Q: The target is a DUF4358 domain-containing protein from Oscillospiraceae: MRHTPFTRLLPLLLAALLAFTGCGNDSNGSSSDADLSAIHREVKALYGEEYYPSLAIDNDTLSRKYGLTREKMDEVIAEEAALSEHPDTFIAVKAKKGEADALEEELAAYRDKAAREYPDSPKAQVAQVVRVGDYLFYLALGPEPAEGASPTAALESAREEIAKGVDAVTARLKR

The starting design is a 69-residue minibinder: MSKEAKEVAQEILDIAMDILQPIVLESNALEPEAMALGGPAKEKYKKIRKKLLEADSAIRKARREVKKA

Predicted structure:
């Protein structure tokens, strides 16, 4: 079995995370600093097994596929489905000063592109761009609608599931 | 289904997804060469890709059924 270095990397990642939290400092000195890693973990826990993105989006893909300008960002955490036939995507960005409006436009353009590329996906049709100050998100997440759902019911189900993520990131950032 | 049985079933399905992901990633890595070779290699790759999508769909469907049980 040629099972991968990826499995070996998970224990190392957990050890690094524990060491980071064991350092004992939080971001309490910076009024604008949210912890995107903590938000990402919260969103993953919220959706549980229905959190489908599993492949980190590198900078080349961020630019070429998503049309997002990394140079406008202080920080990004972005994941996509390994099977590109699924539109499931989580993008979280901290904009550089003065860049949030431009990044919001870039995310909205991707939302429109994804809606065209996944015309049969309720999730892609109702995916959300969220902005709180200099923090921006693209959320296409949650379980698929029930089999046999009408088109209208499928869209509403997808909206409700994505709204859970929107509420979570919004609530976390307004604290 | 009992709470304990649901938990075991969910863990089995989690393991199945963990096994599937590296296979999908290897398939993604092979795609450019398979498409460039064309012919039988391309057709074999397409068949493999279809089976990966079917496996993914089956596991996700099973998760939903366990959750409802």
């Amino acid at each position: 079995m040629r099972h991968t270095p990826f499995t070996r990397l998970l224990p190392l990642l957990l050890a690094a995370l524990l060491a980071f939290t064991g350092c004992g400092n939080d971001s309490n000195g910076s009024s604008s600093d949210a912890d995107l890693s903590a938000i990402h973990r919260e969103v993953k826990a919220l959706y549980g097994e229905e959190y489908y993105p599993s492949l980190a989006i590198d900078n080349d893909t961020l630019s070429r596929k998503y049309g997002l300008t990394r140079e406008k960002m202080d920080e990004v955490i972005a994941e996509e489905a390994a099977l590109s036939e699924h539109p499931d995507t989580f993008i979280a960005v901290k904009a550089k000063k003065g860049e949030a409006d431009a990044l919001e436009e870039e995310l909205a353009a991707y939302r429109d592109k994804a809606a065209r590329e996944y015309p049969d996906s309720p999730k892609a049709q109702v995916a959300q761009v969220v902005r709180v100050g200099d923090y921006l998100f693209y959320l296409a997440l949650g379980p698929e609608p029930a089999e046999g759902a009408s088109p209208t019911a499928a869209l509403e189900s997808a909206r409700e599931e994505i709204a859970k993520g929107v509420d979570a990131v919004t609530a976390r950032l307004k604290r | 289904m009992s709470k304990e049985a649901k938990e075991v079933a969910q863990e089995i399905l989690d393991i199945a997804m963990d096994i599937l992901q590296p296979i999908v990633l290897e398939s993604n890595a092979l795609e450019p060469e398979a498409m460039a070779l064309g012919g039988p290699a391309k057709e074999k790759y397409k068949k493999i890709r279809k089976k990966l999508l079917e496996a993914d769909s089956a596991i996700r469907k099973a998760r939903r059924e366990v959750k409802k049980a």

Where do they meet?

A: Two binder helices face a largely acidic patch of the target. It includes loop residues Glu49, Glu50, Tyr52, Ala81 to His86, Asp88 and Pro143 to Glu147, plus strand residues Ser54 and Leu55. Every structure and outcome here is a computed prediction, not a laboratory measurement.

Q: What does mutating the binder with Asp56Gly/Arg60His do?

A: The predicted effect is negative. In the second helix, Asp56 originally hydrogen-bonds to target Tyr52 and His86, while Arg60 rests against Tyr52 and forms a salt bridge with target Glu144. The candidate cannot be placed reliably. Losing those polar contacts may explain this, but neither mutation is isolated.

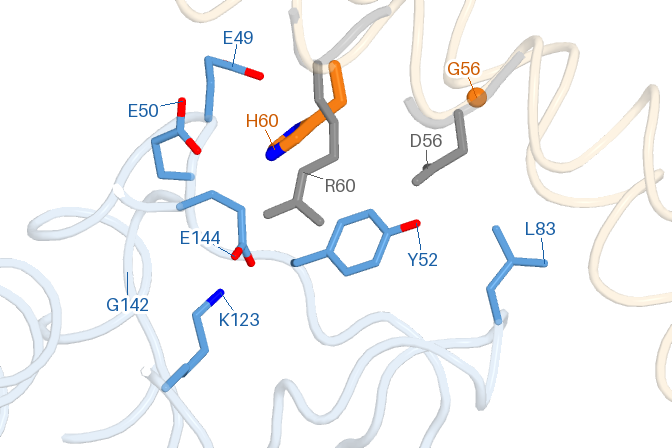
Asp56Gly/Arg60His is overlaid on the earlier pose near target Tyr52, Leu83 and Glu144, with old side chains gray, new ones orange and target residues blue. Throughout, dashed lines are the polar contacts of just the one model drawn; the text counts only contacts that most of the models share.

Q: And Asp56Glu/Arg60Glu at the same positions?

A: This pair has a negative predicted effect, and its docking is uncertain. Glutamate may be too long for Asp56's hydrogen bonds, and at position 60 it would put an acid near target Glu144.

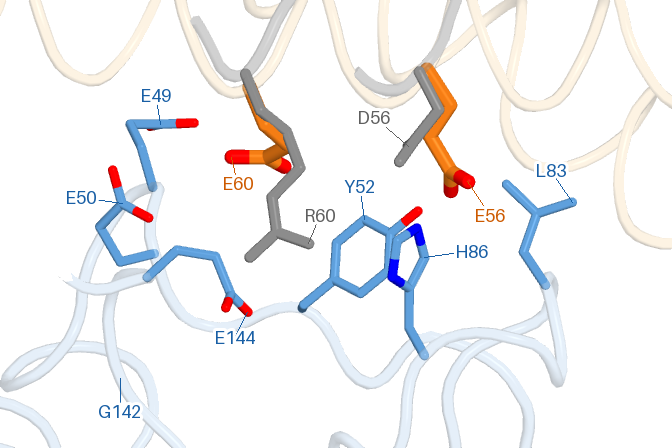
Asp56Glu/Arg60Glu is overlaid near target Tyr52, His86 and Glu144.

Q: How does Leu53Phe/Arg60His fare?

A: The predicted effect is about neutral, so the starting design stays. Phe53 lies against target Glu85 and His86, where leucine meets Leu83 and Glu85. His60 keeps contact with target Tyr52, giving up both the Glu144 salt bridge and arginine's proximity to the like charge of target Lys123. Gains and losses may cancel.

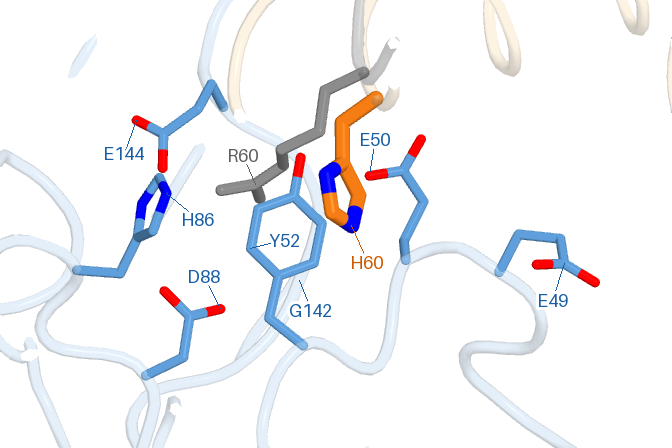
Arg60His is shown with target Tyr52, His86, Asp88 and Glu144.

Q: What about Asn28Leu/Arg60Trp?

A: It comes out negative in the prediction, with no dependable binding mode. Asn28, in the first helix, hydrogen-bonds to the backbone of target Ala82, which a leucine side chain cannot do. Tryptophan also replaces Arg60's charge with bulk, so either mutation could be responsible.

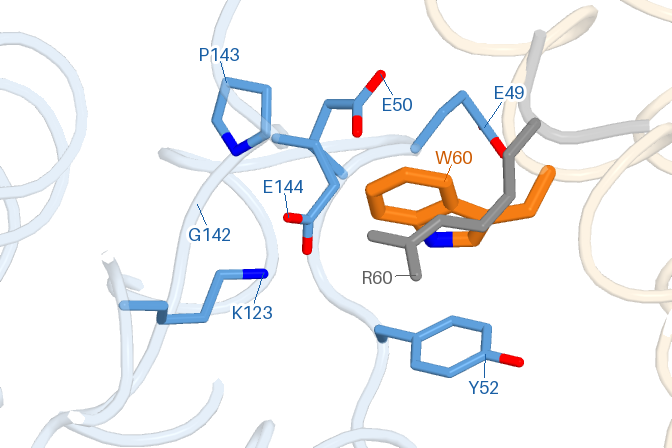
Arg60Trp is overlaid near target Tyr52, Lys123 and Glu144.

Q: What happens with Asn28Ser/Lys67Glu?

A: The predicted effect is negative, and the new contacts are unresolved. Serine may be too short to reach the backbone of target Ala82. Lys67 only grazes target Glu50, but an acid there could repel it.

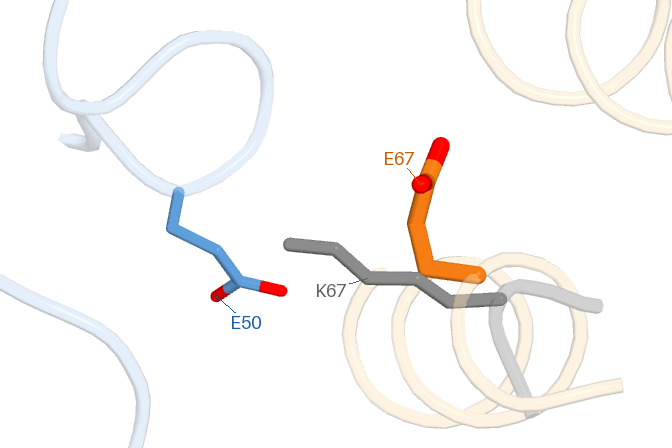
Lys67Glu is overlaid beside target Glu50.

Q: And Lys61Ile alone?

A: Its predicted effect is negative too. Lys61, in the second helix, just brushes target Glu147, and the candidate has no trustworthy placement. So faint a contact explains little, though attraction to the acidic loop may matter.

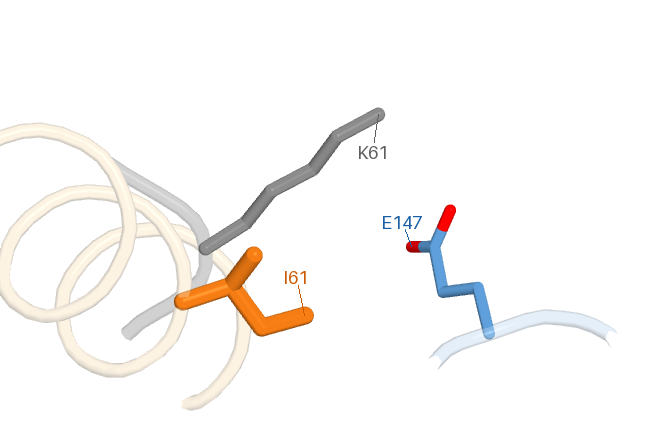
Lys61Ile is overlaid beside target Glu147.

Q: What does Leu53Val do?

A: The predicted effect is positive, making this the best design so far. Valine stays against target Glu85 and gives up leucine's contact with target Leu83. A smaller side chain might let the helix settle more comfortably, but the contacts alone do not explain the gain.

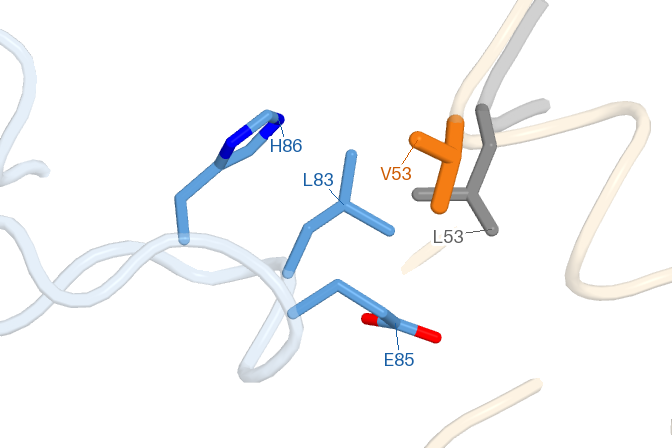
Leu53Val is shown with target Leu83, Glu85 and His86.

Q: With Val53 carried forward, what about Asn28Ile/Arg60His?

A: The predicted effect is strongly negative, with no reliable pose. Isoleucine cannot keep Asn28's hydrogen bond to target Ala82, and histidine changes the side chain lying on target Tyr52. Since His60 appears in the neutral candidate, suspicion falls on Ile28, although the backgrounds differ.

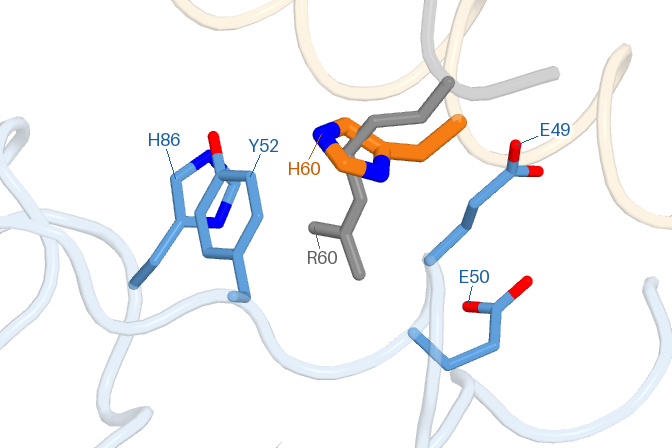
Arg60His is shown with target Glu49, Glu50, Tyr52 and His86.

Q: How does Arg60Thr do by itself?

A: It has a negative predicted effect. In the best design so far, Arg60 leans on target Tyr52 without the Glu144 salt bridge. The candidate's position is uncertain, but short, branched threonine probably covers that ring less well.

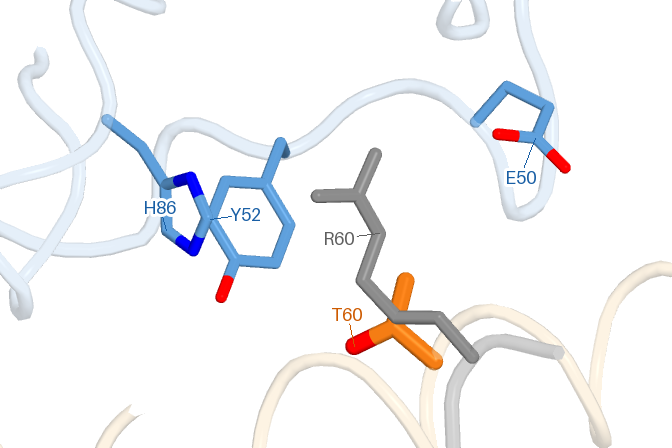
Arg60Thr is overlaid near target Glu50, Tyr52 and His86.

Q: And Leu25Asn, in the first helix?

A: Here the predicted effect is negative. Leu25 makes a hydrophobic contact with target Leu55, for which polar asparagine is probably a poor partner. No clear binding mode emerges.

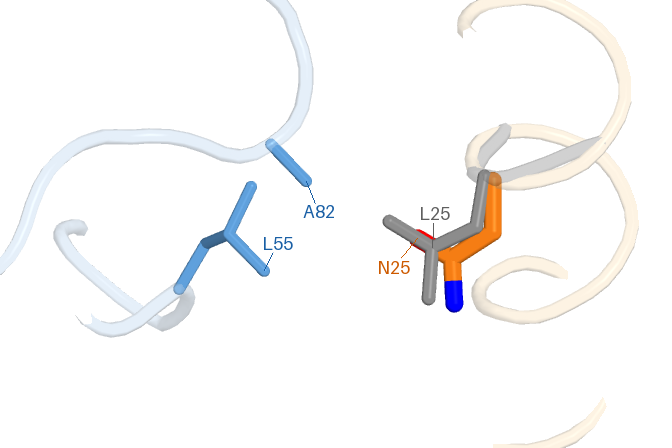
Leu25Asn is overlaid near target Leu55 and Ala82.

Q: What comes of Leu25Ile/Arg60Leu?

A: A large negative effect is predicted, and the docking is unreliable. Isoleucine stays hydrophobic but may fit target Leu55 differently, while leucine lacks Arg60's reach and charge beside target Tyr52. Their contributions cannot be separated.

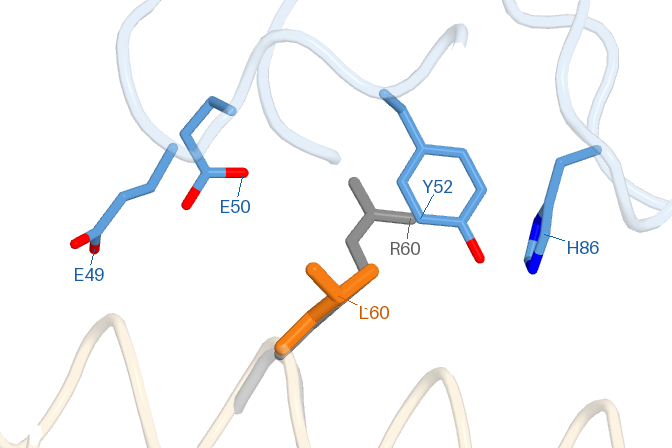
Arg60Leu is overlaid near target Tyr52 and His86.

Q: What about Lys50Gln/Asp56Ser?

A: The predicted effect is positive, and both mutations are kept. Binder position 50 makes no consistent target contact before or after. Ser56 gives up aspartate's hydrogen bonds to target Tyr52 and His86 and only skims Leu83 and His86.

Elsewhere, binder Gln21 gains a hydrogen bond to target Ser54, and binder Ser57 gains one to target His86. Binder Arg60 now also meets His86 and forms salt bridges with target Asp88 and Glu144. A small, uncharged residue at 56 may allow this rearrangement, though neither mutation appears alone.

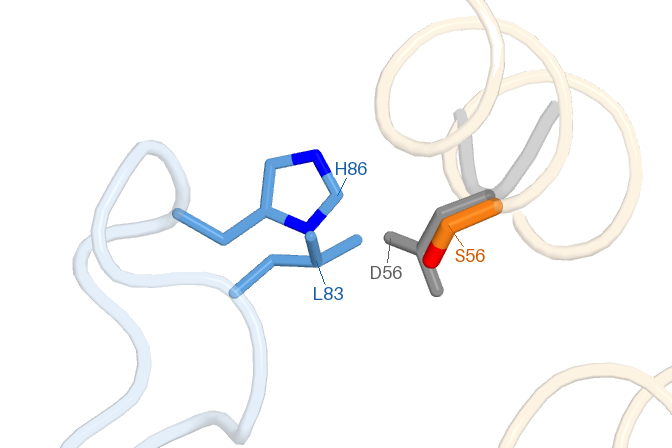
Asp56Ser is shown near target Leu83 and His86, with the old binder laid onto the new pose.

Q: On that background, what does Arg60Asn do?

A: Its predicted effect is strongly negative. Arg60 now lies against target Tyr52, His86 and Glu144, hydrogen-bonds to His86, and pairs with Asp88 and Glu144. Short, neutral asparagine probably cannot span this network, and the candidate finds no convincing pose.

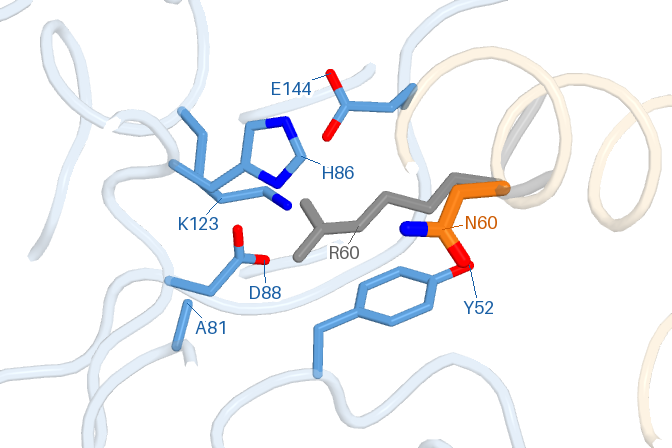
Arg60Asn is overlaid among target Tyr52, His86, Asp88 and Glu144.

Q: And Arg60Ser?

A: Again the predicted effect is large and negative, with uncertain placement. Serine is smaller still and can replace neither salt bridge.

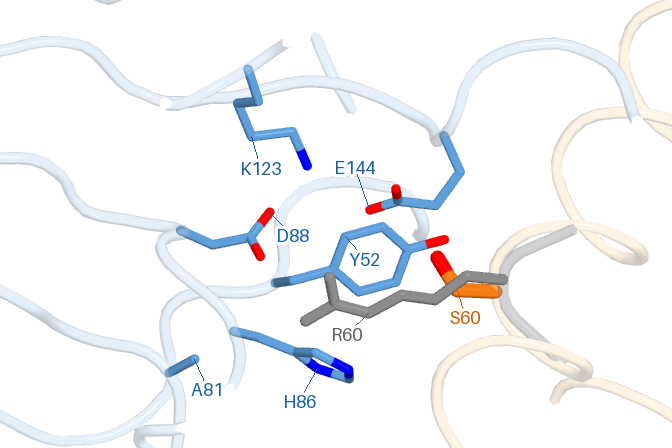
Arg60Ser is overlaid among target Tyr52, His86, Asp88 and Glu144.

Q: How does Asp14Lys/Arg63Gln fare?

A: The predicted effect is strongly positive, and it becomes the best design so far. Asp14, in the first helix, sits against the like charge of target Glu49. Lys14 keeps the contact, presumably relieving repulsion, though it forms no salt bridge. In the second helix, Arg63 touches Glu49 and hydrogen-bonds to its backbone, whereas Gln63 bonds to target Tyr52.

Target His86 also gains a hydrogen bond with binder Ser56 and loses those with binder Ser57 and Arg60. The credit belongs to the two mutations together.

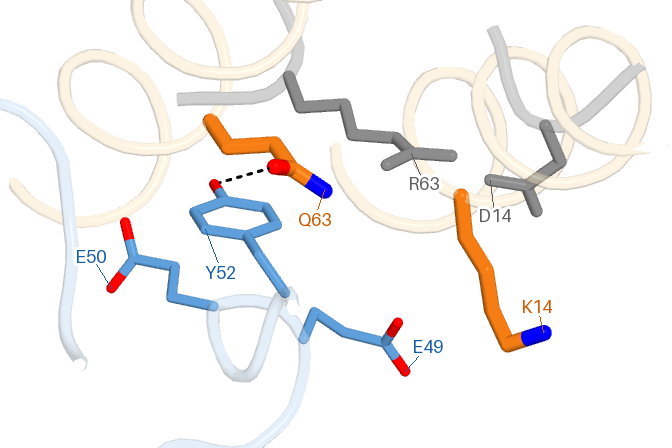
Asp14Lys/Arg63Gln is shown with target Glu49, Glu50 and Tyr52.

Q: With those kept, what does Arg60Val do?

A: The prediction shows a strongly negative effect. Valine cannot reproduce Arg60's salt bridges to target Asp88 and Glu144, and probably covers less of Tyr52 and His86. Its own contacts remain unresolved.

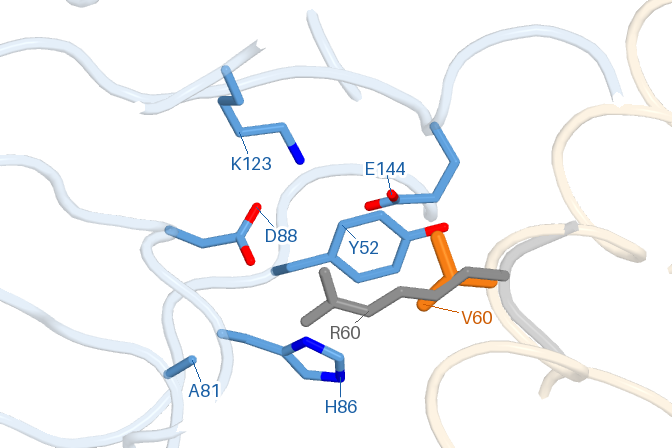
Arg60Val is overlaid among target Tyr52, His86, Asp88 and Glu144.

Q: Which design is best overall?

A: The one carrying Asp14Lys/Lys50Gln/Leu53Val/Asp56Ser/Arg63Gln, which is predicted to be far better than the start and has a confidently modelled interface: MSKEAKEVAQEILKIAMDILQPIVLESNALEPEAMALGGPAKEKYKKIRQKLVEASSAIRKAQREVKKA

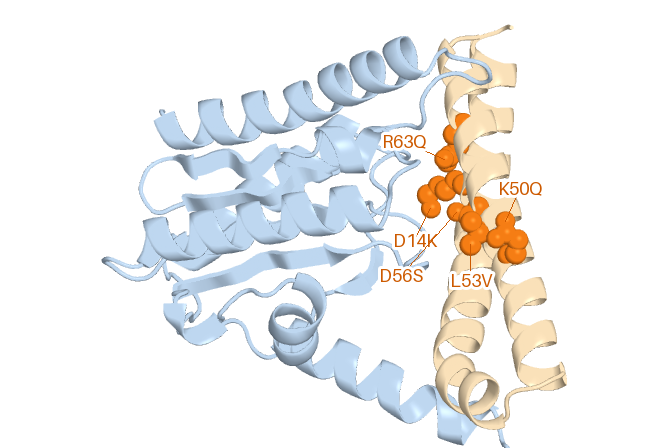
The final complex shows the target in pale blue and the binder in pale orange, with side chains that differ from the start as orange spheres.

Q: What does this target want from a binder?

A: The predictions favor long, positive side chains facing its acidic loops. The clearest case is binder Arg60, which reaches target Asp88 and Glu144 while lying on Tyr52 and His86, despite nearby Lys123. Binder Arg49, Lys61 and Lys67 pair with target Glu85, Glu147 and Glu50 respectively, and binder Arg64 hydrogen-bonds to the Glu144 backbone. The same helix does well with compact valine at 53 and, on the evidence of paired mutations, neutral hydrogen-bonding residues at 56 and 63.

In the first helix, the favored design has lysine at 14 beside target Glu49, with Gln21 and Asn28 hydrogen-bonding to target Ser54 and the Ala82 backbone. Hydrophobic Met17 covers target Tyr52, and Val24 covers target Ala82 and Leu83. Leucine remains preferred at 25, although it is not among the final design's main contacts.

The predictions argue against shortening Arg60, putting isoleucine at 61 or placing asparagine at 25. Less directly, they discourage replacing Asn28 or setting acids opposite the target's glutamates.